# Fitting a minibinder to a helical face of glycerol dehydrogenase

The surface covered by this binder belongs to glycerol dehydrogenase from Limosilactobacillus. It is mostly helical, with tyrosines and aliphatic side chains lying among acidic residues and an arginine. An 89-residue minibinder meets it mainly through two helices.

Target sequence: MAAHTFYNAYVKVIGPQRFTHGEIVALGNLFQVTLENDTALINEIRAYYHRVGLPLSLADLGVTQAEQLNSLAEYMAKPDNVRMQSIFPNITATTIRKTLAKLI

Starting binder: DDDDEDDAIDIREAIEIAIEIVEDAKEKESEKRVIELLRIFLEVLQVIVDDSDNERAREFLRRIRKNADKSGNIEDILEALKQAAEELS

The two are predicted to dock like this:
């Protein structure tokens, strides 16, 4: 899944802050489903996260500024990111940034 | 101070909530949709248990996910999750 690509970008660009590996990866799972644009699945995952206490948004992980989104998207779109490119061939930083913006 | 472990998610409860949501989805979604949801919840559950010191729970989730990749049978996966929740209670 692309969740670990999100985790790596978050740790590198933002830093782990006070959040666990699992909390960051969990938002990465939500990012992947949001990128696939499956509203029913997004809603079910958000309901689950709410009940178990996982973060629901980038703001919950302390990401609130457009420059942070830009930096995350550029990191995740790197051509040598084999995992991201195998799941989403030809993914661009623009597409990733738009998806991250939906998670604010 | 009793909330110092608030970052620690209750693994048994997380499993039971996932079962509840998937069983509700079975009543109104296609089998393909339910399988997609279940596979995502299995990944999330694995992440939760990997954050914990509970090696038994981690092994339970690894085996369930491996079998889910082979079979894809929703009822078998749900039964395995129910048994895991019982073993962790």
């Amino acid at each position: 899944m692309a969740a670990h690509t999100f985790y790596n970008a978050y740790v590198k660009v933002i830093g782990p802050q006070r959040f666990t590996h699992g909390e960051i990866v969990a938002l990465g799972n939500l990012f992947q489903v949001t990128l696939e644009n499956d509203t029913a699945l997004i809603n079910e995952i958000r309901a689950y996260y709410h009940r178990v206490g996982l973060p629901l948004s980038l703001a919950d992980l302390g990401v609130t500024q457009a420059e942070q989104l830009n930096s995350l998207a550029e990191y995740m779109a790197k051509p040598d990111n084999v995992r991201m490119q195998s799941i989403f061939p030809n993914i661009t930083a623009t597409t990733i940034r738009k998806t991250l913006a939906k998670l604010i | 101070d009793d909330d110092d472990e608030d970052d620690a998610i209750d693994i048994r409860e997380a499993i039971e909530i996932a079962i509840e949501i998937v069983e509700d989805a079975k009543e109104k979604e296609s089998e393909k949709r339910v399988i997609e949801l279940l596979r995502i919840f299995l990944e999330v559950l694995q992440v939760i248990v990997d954050d914990s010191d509970n090696e038994r729970a981690r092994e339970f989730l690894r085996r369930i996910r491996k079998n889910a990749d082979k079979s894809g049978n929703i009822e078998d996966i749900l039964e395995a999750l129910k048994q895991a929740a019982e073993e962790l209670s």

Every structure and every verdict on binding here comes from computation, with nothing measured in a laboratory. Each candidate makes one substitution in the current lead, the best design so far, and is compared with it. The starting binder is the first lead.

## The first helix

Q: What happens with A14N, in the binder's first helix?

A: Computed binding goes down. Like alanine, asparagine lies against target Val52 and keeps a backbone hydrogen bond to target Tyr48. Elsewhere, binder Ile9 and Ile40 lose contacts, binder Lys28 gains a salt bridge, and the Glu36 residues of the two chains approach each other. A polar amide may be a poor neighbour for valine, though these shifts blur the cause. Ala14 stays.

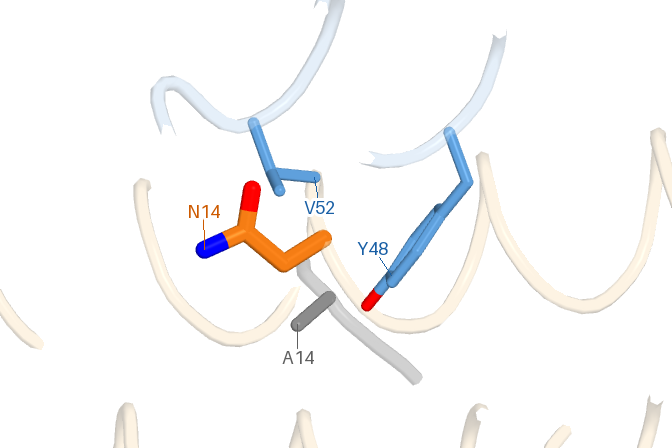
A14N beside target Tyr48 and Val52, with the old side chain gray, the new one orange and target residues blue. Throughout, dashed lines are the polar contacts of just the one model drawn; a bond that most other predictions lack is treated as absent in the text.

Q: And I21L, two turns along the same helix?

A: Computed binding holds about steady. Both side chains rest on target Tyr48. They are equally large and similarly hydrophobic, so the ring seems indifferent to where the branch falls. The current lead keeps Ile21.

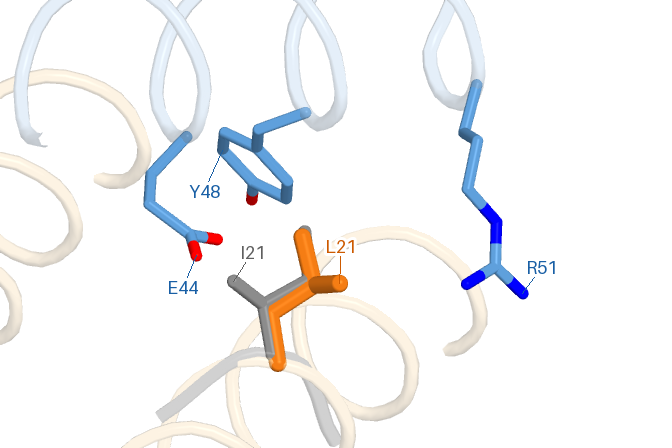
I21L with target Glu44, Tyr48 and Arg51.

## The middle of the interface

Q: What does V44L do in the binder's second helix?

A: It sends computed binding down. Leucine reaches target Tyr48 and Tyr49, as valine does, but binder Leu37 loses target Glu44 and binder Phe41 loses target Ile45. The extra carbon may prop the helix away from the surface. Valine is kept.

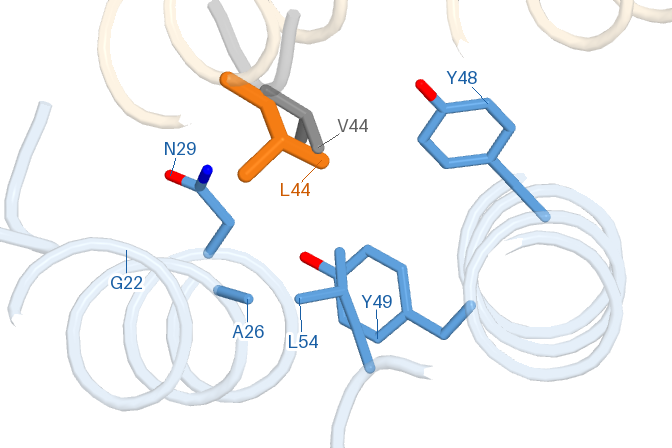
V44L among target Ala26, Tyr48, Tyr49 and Leu54.

Q: How does F41N fare, one turn earlier?

A: Computed binding goes down sharply. Binder Phe41 sits against target Ile45 and Tyr48, whereas with asparagine the binder cannot be placed reliably. A small amide probably cannot replace the broad nonpolar face of the ring. Phe41 remains.

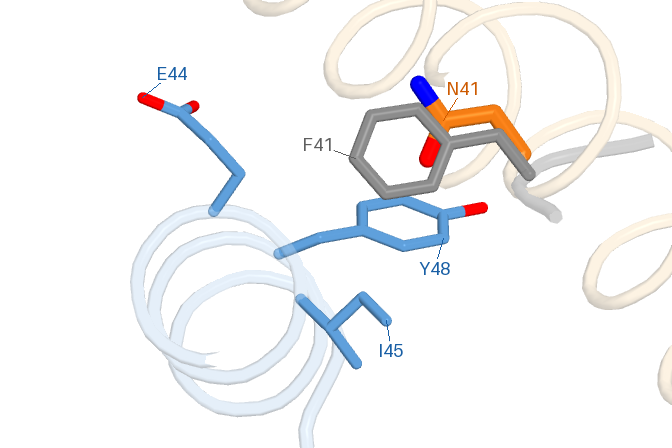
F41N with target Glu44, Ile45 and Tyr48.

Q: What about E36D, nearer the start of that helix?

A: There is little change in computed binding. Binder Glu36 lies near target Asp38, acid beside acid, while the shorter aspartate makes no lasting contact. Withdrawing the charge brings no evident gain, which suggests the repulsion is mild. The glutamate stays.

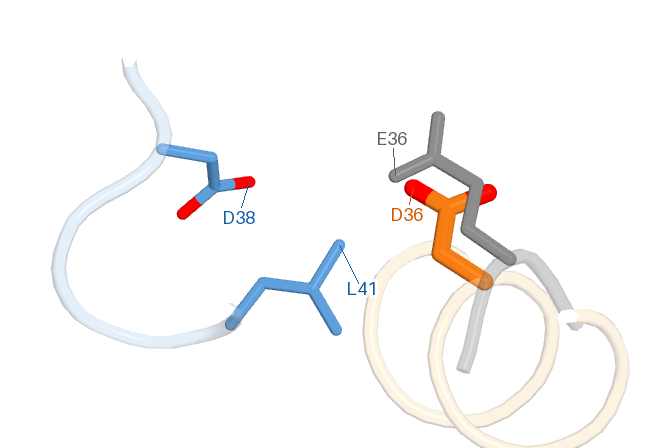
E36D near target Asp38 and Leu41.

Q: What follows from I40D, one turn further on?

A: Computed binding goes a long way down. Binder Ile40 nestles against target Leu41 and Ile45, and the aspartate candidate has no dependable docked position. Burying a carboxylate among hydrocarbons would strip away its water with no partner in exchange, a likely cause. Ile40 is retained.

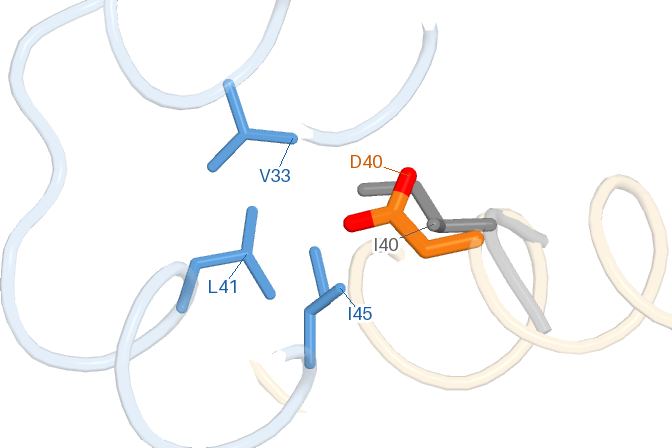
I40D laid onto the earlier design's pose, with target Val33, Leu41 and Ile45.

Q: Back on the first helix, what does A18Y bring?

A: A large drop in computed binding. The methyl group of binder Ala18 touches target Tyr48, but with tyrosine the prediction settles on no trustworthy arrangement. The chains presumably come too close here to admit another ring. Alanine stays.

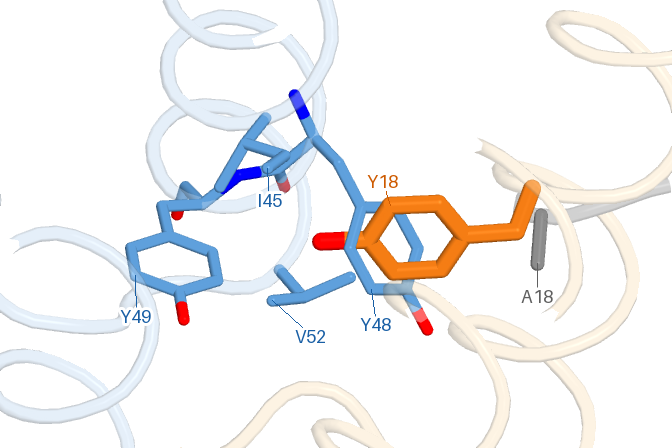
A18Y laid onto the earlier design's pose, with target Ile45, Tyr48, Tyr49 and Val52.

Q: How does L45D, on the second helix, turn out?

A: Computed binding goes down. Binder Leu45 only grazes target Tyr48, and aspartate forms a hydrogen bond to it. That bond may not repay the cost of placing a charge beside a nonpolar patch. Binder Glu36 also gains contact with target Leu41 and nears target Glu36, another pairing of like charges. Leucine is kept.

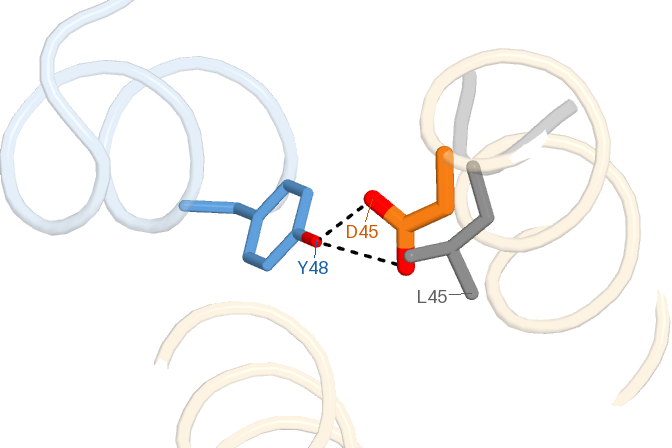
L45D beside target Tyr48.

## Along the second helix

Q: What is the effect of E43D?

A: Computed binding stays roughly level. Binder Glu43 leans on target Met1, while aspartate, one carbon shorter, has no consistent partner. This contact with the very end of the target chain appears to be worth little. The current lead is unchanged.

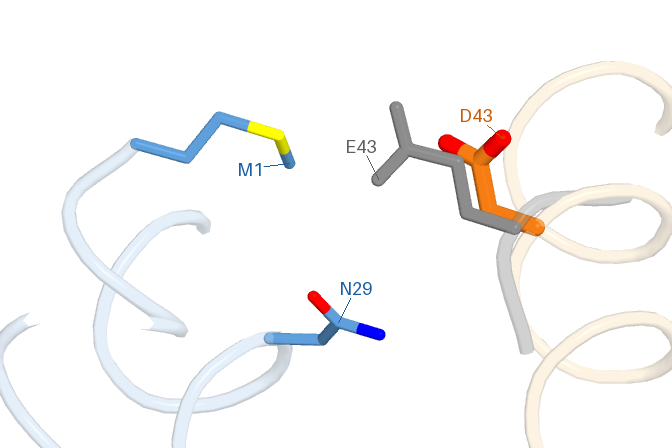
E43D with target Met1 and Asn29.

Q: And L37N?

A: Down goes computed binding, by a wide margin. Binder Leu37 lies across target Leu41 and Glu44, and with asparagine the binder's placement becomes uncertain. The two side chains have similar outlines, so the loss of hydrophobic character is the likely trouble. Leu37 stays.

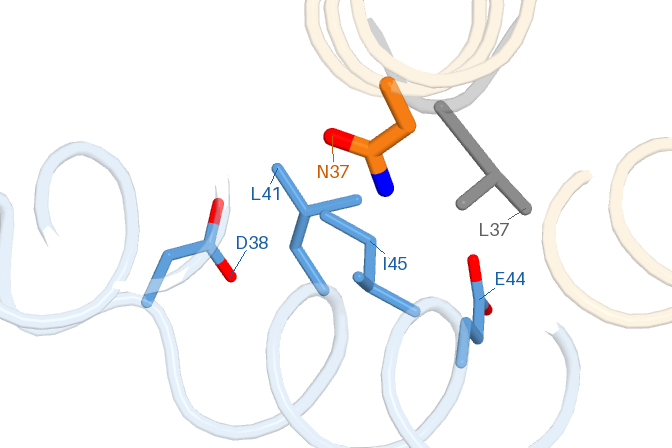
L37N with target Asp38, Leu41, Glu44 and Ile45.

Q: What comes of D51S, at the far end of the helix?

A: Computed binding is essentially unchanged. Binder Asp51 hydrogen-bonds to target Thr20 and the backbone of target Gly22, while serine merely brushes these residues and target His21. Water can probably stand in for such bonds at the rim of an interface. Asp51 is carried on.

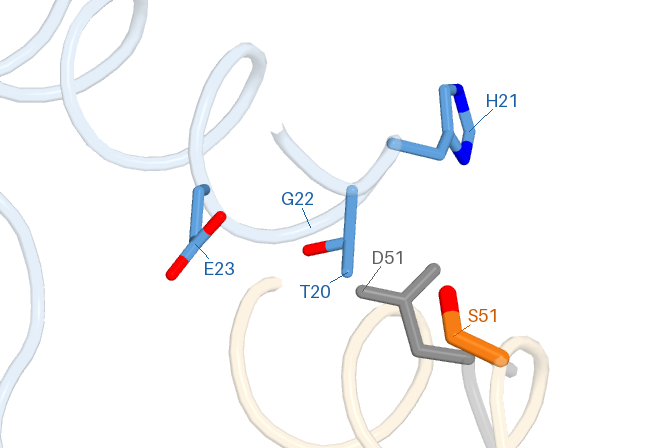
D51S near target Thr20, His21 and Gly22.

## The connecting loop and the tyrosine patch

Q: What does E29Y do in the loop joining the two binder helices?

A: Computed binding goes up. Binder Glu29 sits near the like charge of target Glu44. Tyrosine instead lies against target Ala40 and Glu44 and hydrogen-bonds to the latter, plausibly turning repulsion into attraction. Nearby, binder Lys28 gains a salt bridge to that glutamate, binder Arg33 reaches target Ala40, and binder Glu36 picks up target Leu41 as binder Ile40 loses it. This candidate becomes the current lead.

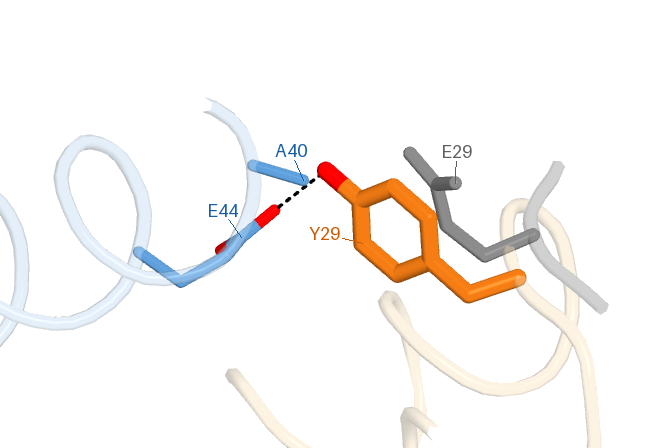
E29Y with target Ala40 and Glu44.

Q: With Tyr29 in place, how does V44Y fare?

A: Computed binding goes down steeply. In this lead, binder Val44 touches target Tyr49. Tyrosine gives that up for target Ala26, Tyr48 and Leu54, and binder Asp51 loses its hydrogen bond to target Thr20. Taken with the leucine result, this suggests a space sized for valine, where extra bulk disturbs the fit. Val44 stays.

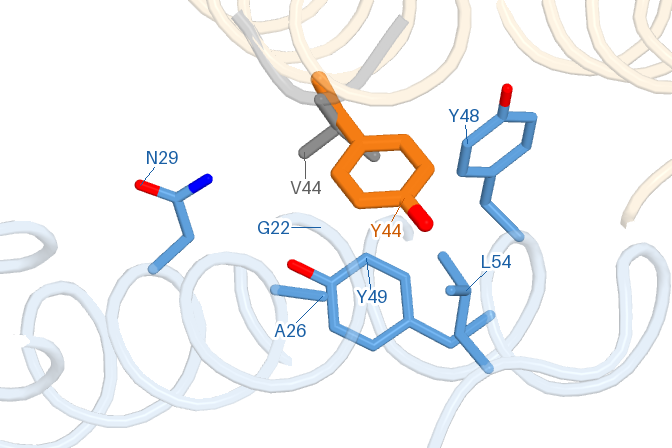
V44Y among target Ala26, Tyr48, Tyr49 and Leu54.

Q: What about A14M, on the first helix?

A: This takes computed binding up. Methionine keeps the backbone hydrogen bond to target Tyr48 and the contact with target Val52. Binder Val44 gains target Ala26, and binder Ile48 takes over target Leu54 from binder Ile9, although binder Asp51 lets go of target Thr20. Asparagine has the same direct partners, so methionine's advantage probably lies in its flexible, nonpolar chain. Met14 joins Tyr29 in the current lead.

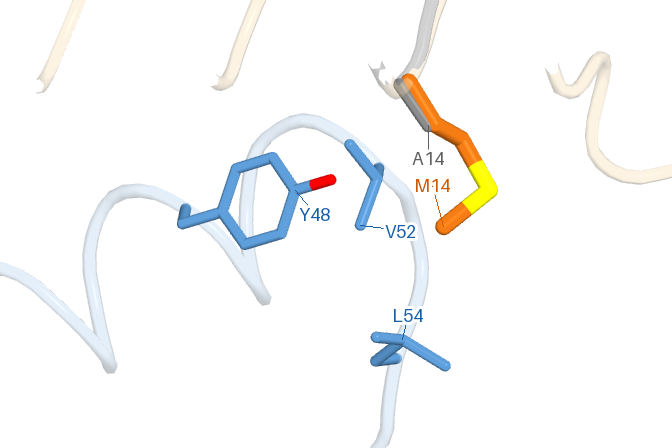
A14M with target Tyr48, Val52 and Leu54.

## Around the target's acidic residues

Q: What happens with Y29W in the binder's loop?

A: Computed binding goes down. Tryptophan covers target Ala40 and Glu44 and extends to target Leu41, but it lacks tyrosine's hydrogen bond to Glu44. A well-placed hydroxyl seems to count for more here than a wider ring. Tyr29 is kept.

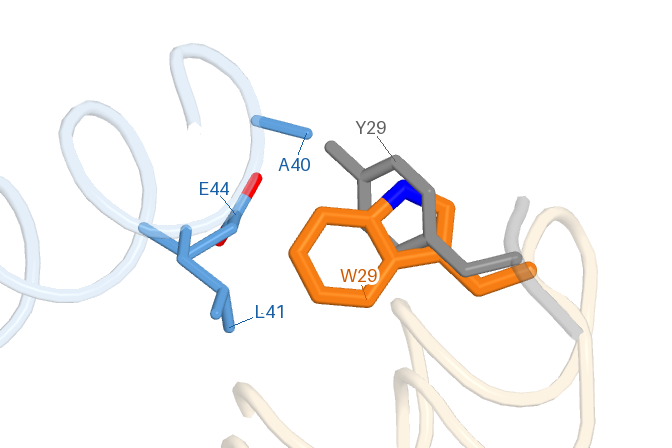
Y29W with target Ala40, Leu41 and Glu44.

Q: How does L37F do on the second helix?

A: It drives computed binding far down. Phenylalanine keeps leucine's partners, target Leu41 and Glu44, and adds target Ala40, while binder Ile40 and Phe41 also gain contacts. However, binder Tyr29 loses its hydrogen bond, binder Arg33 leaves target Ala40, and binder Glu36 leaves target Leu41. The ring may crowd its neighbours out. Given the asparagine result, both size and hydrophobicity appear to matter, and Leu37 remains.

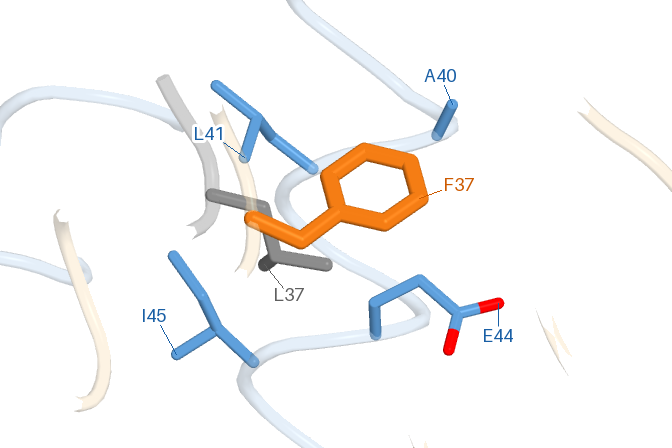
L37F with target Ala40, Leu41, Glu44 and Ile45.

Q: And E36R, at the neighbouring position?

A: Computed binding goes up. Binder Glu36 rests against target Leu41 in this lead. Arginine preserves that contact and adds a salt bridge to target Glu36, while binder Arg33 also settles onto Leu41. Aspartate made little difference here, so the gain probably comes from offering an opposite charge on a long side chain. Arg36 enters the current lead.

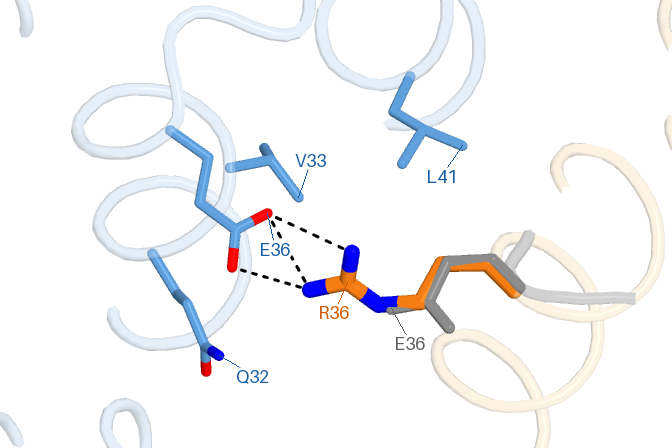
E36R with target Gln32, Val33, Glu36 and Leu41.

Q: What does F41W do, in the middle of the same helix?

A: Computed binding goes down. Tryptophan holds on to target Tyr48 but loses phenylalanine's contact with target Ile45. Binder Val44 also parts from target Tyr49, and binder Ile48 from target Leu54. The larger ring seems to fit less well, though it is tolerated better than asparagine was. Phe41 stays.

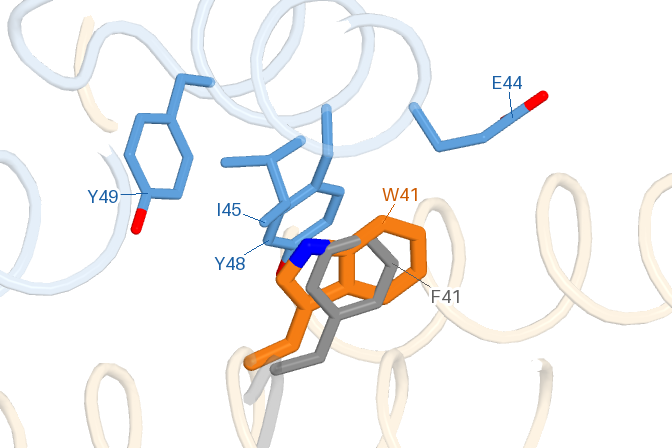
F41W with target Glu44, Ile45, Tyr48 and Tyr49.

## The whole interface

The best design overall carries A14M, E29Y and E36R. Its computed binding is far above that of the start, and its interface is predicted with confidence.

Final binder: DDDDEDDAIDIREMIEIAIEIVEDAKEKYSEKRVIRLLRIFLEVLQVIVDDSDNERAREFLRRIRKNADKSGNIEDILEALKQAAEELS

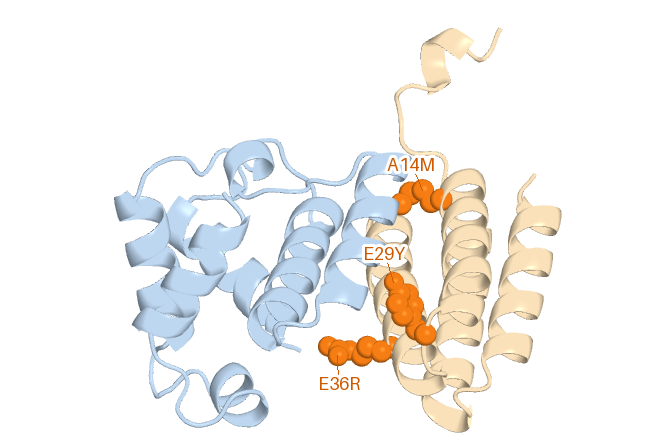
The whole final complex, with the target pale blue, the binder pale orange and the side chains that differ from the start as orange spheres.

The predictions favor a closely fitted nonpolar centre around target Leu41, Ile45, Tyr48 and Tyr49. On the binder, that means leucine at 37, a hydrophobic residue such as isoleucine at 40, phenylalanine at 41 and a compact valine at 44. Position 18 does best staying small, position 21 accepts isoleucine or leucine, and position 14 prefers methionine beside target Val52.

Around that centre, the predictions favor partners for the target's charges. Binder Tyr29 hydrogen-bonds to target Glu44, and binder Arg36 pairs with target Glu36. Salt bridges also join binder Lys28, Arg33 and Glu20 to target Glu44, Asp38 and Arg51 respectively, though no candidate tests these directly. Binder positions 43 and 51 tolerate the shorter polar side chains tried.

For predicted binding, avoid amides at binder positions 14, 37 and 41, aspartate at 40 and 45, and an acid at 29 facing target Glu44. Avoid extra bulk at 18, 37, 41 and 44 as well, and keep tyrosine over tryptophan at 29. On this surface, the predictions favor side chains that match the space and the charge in front of them.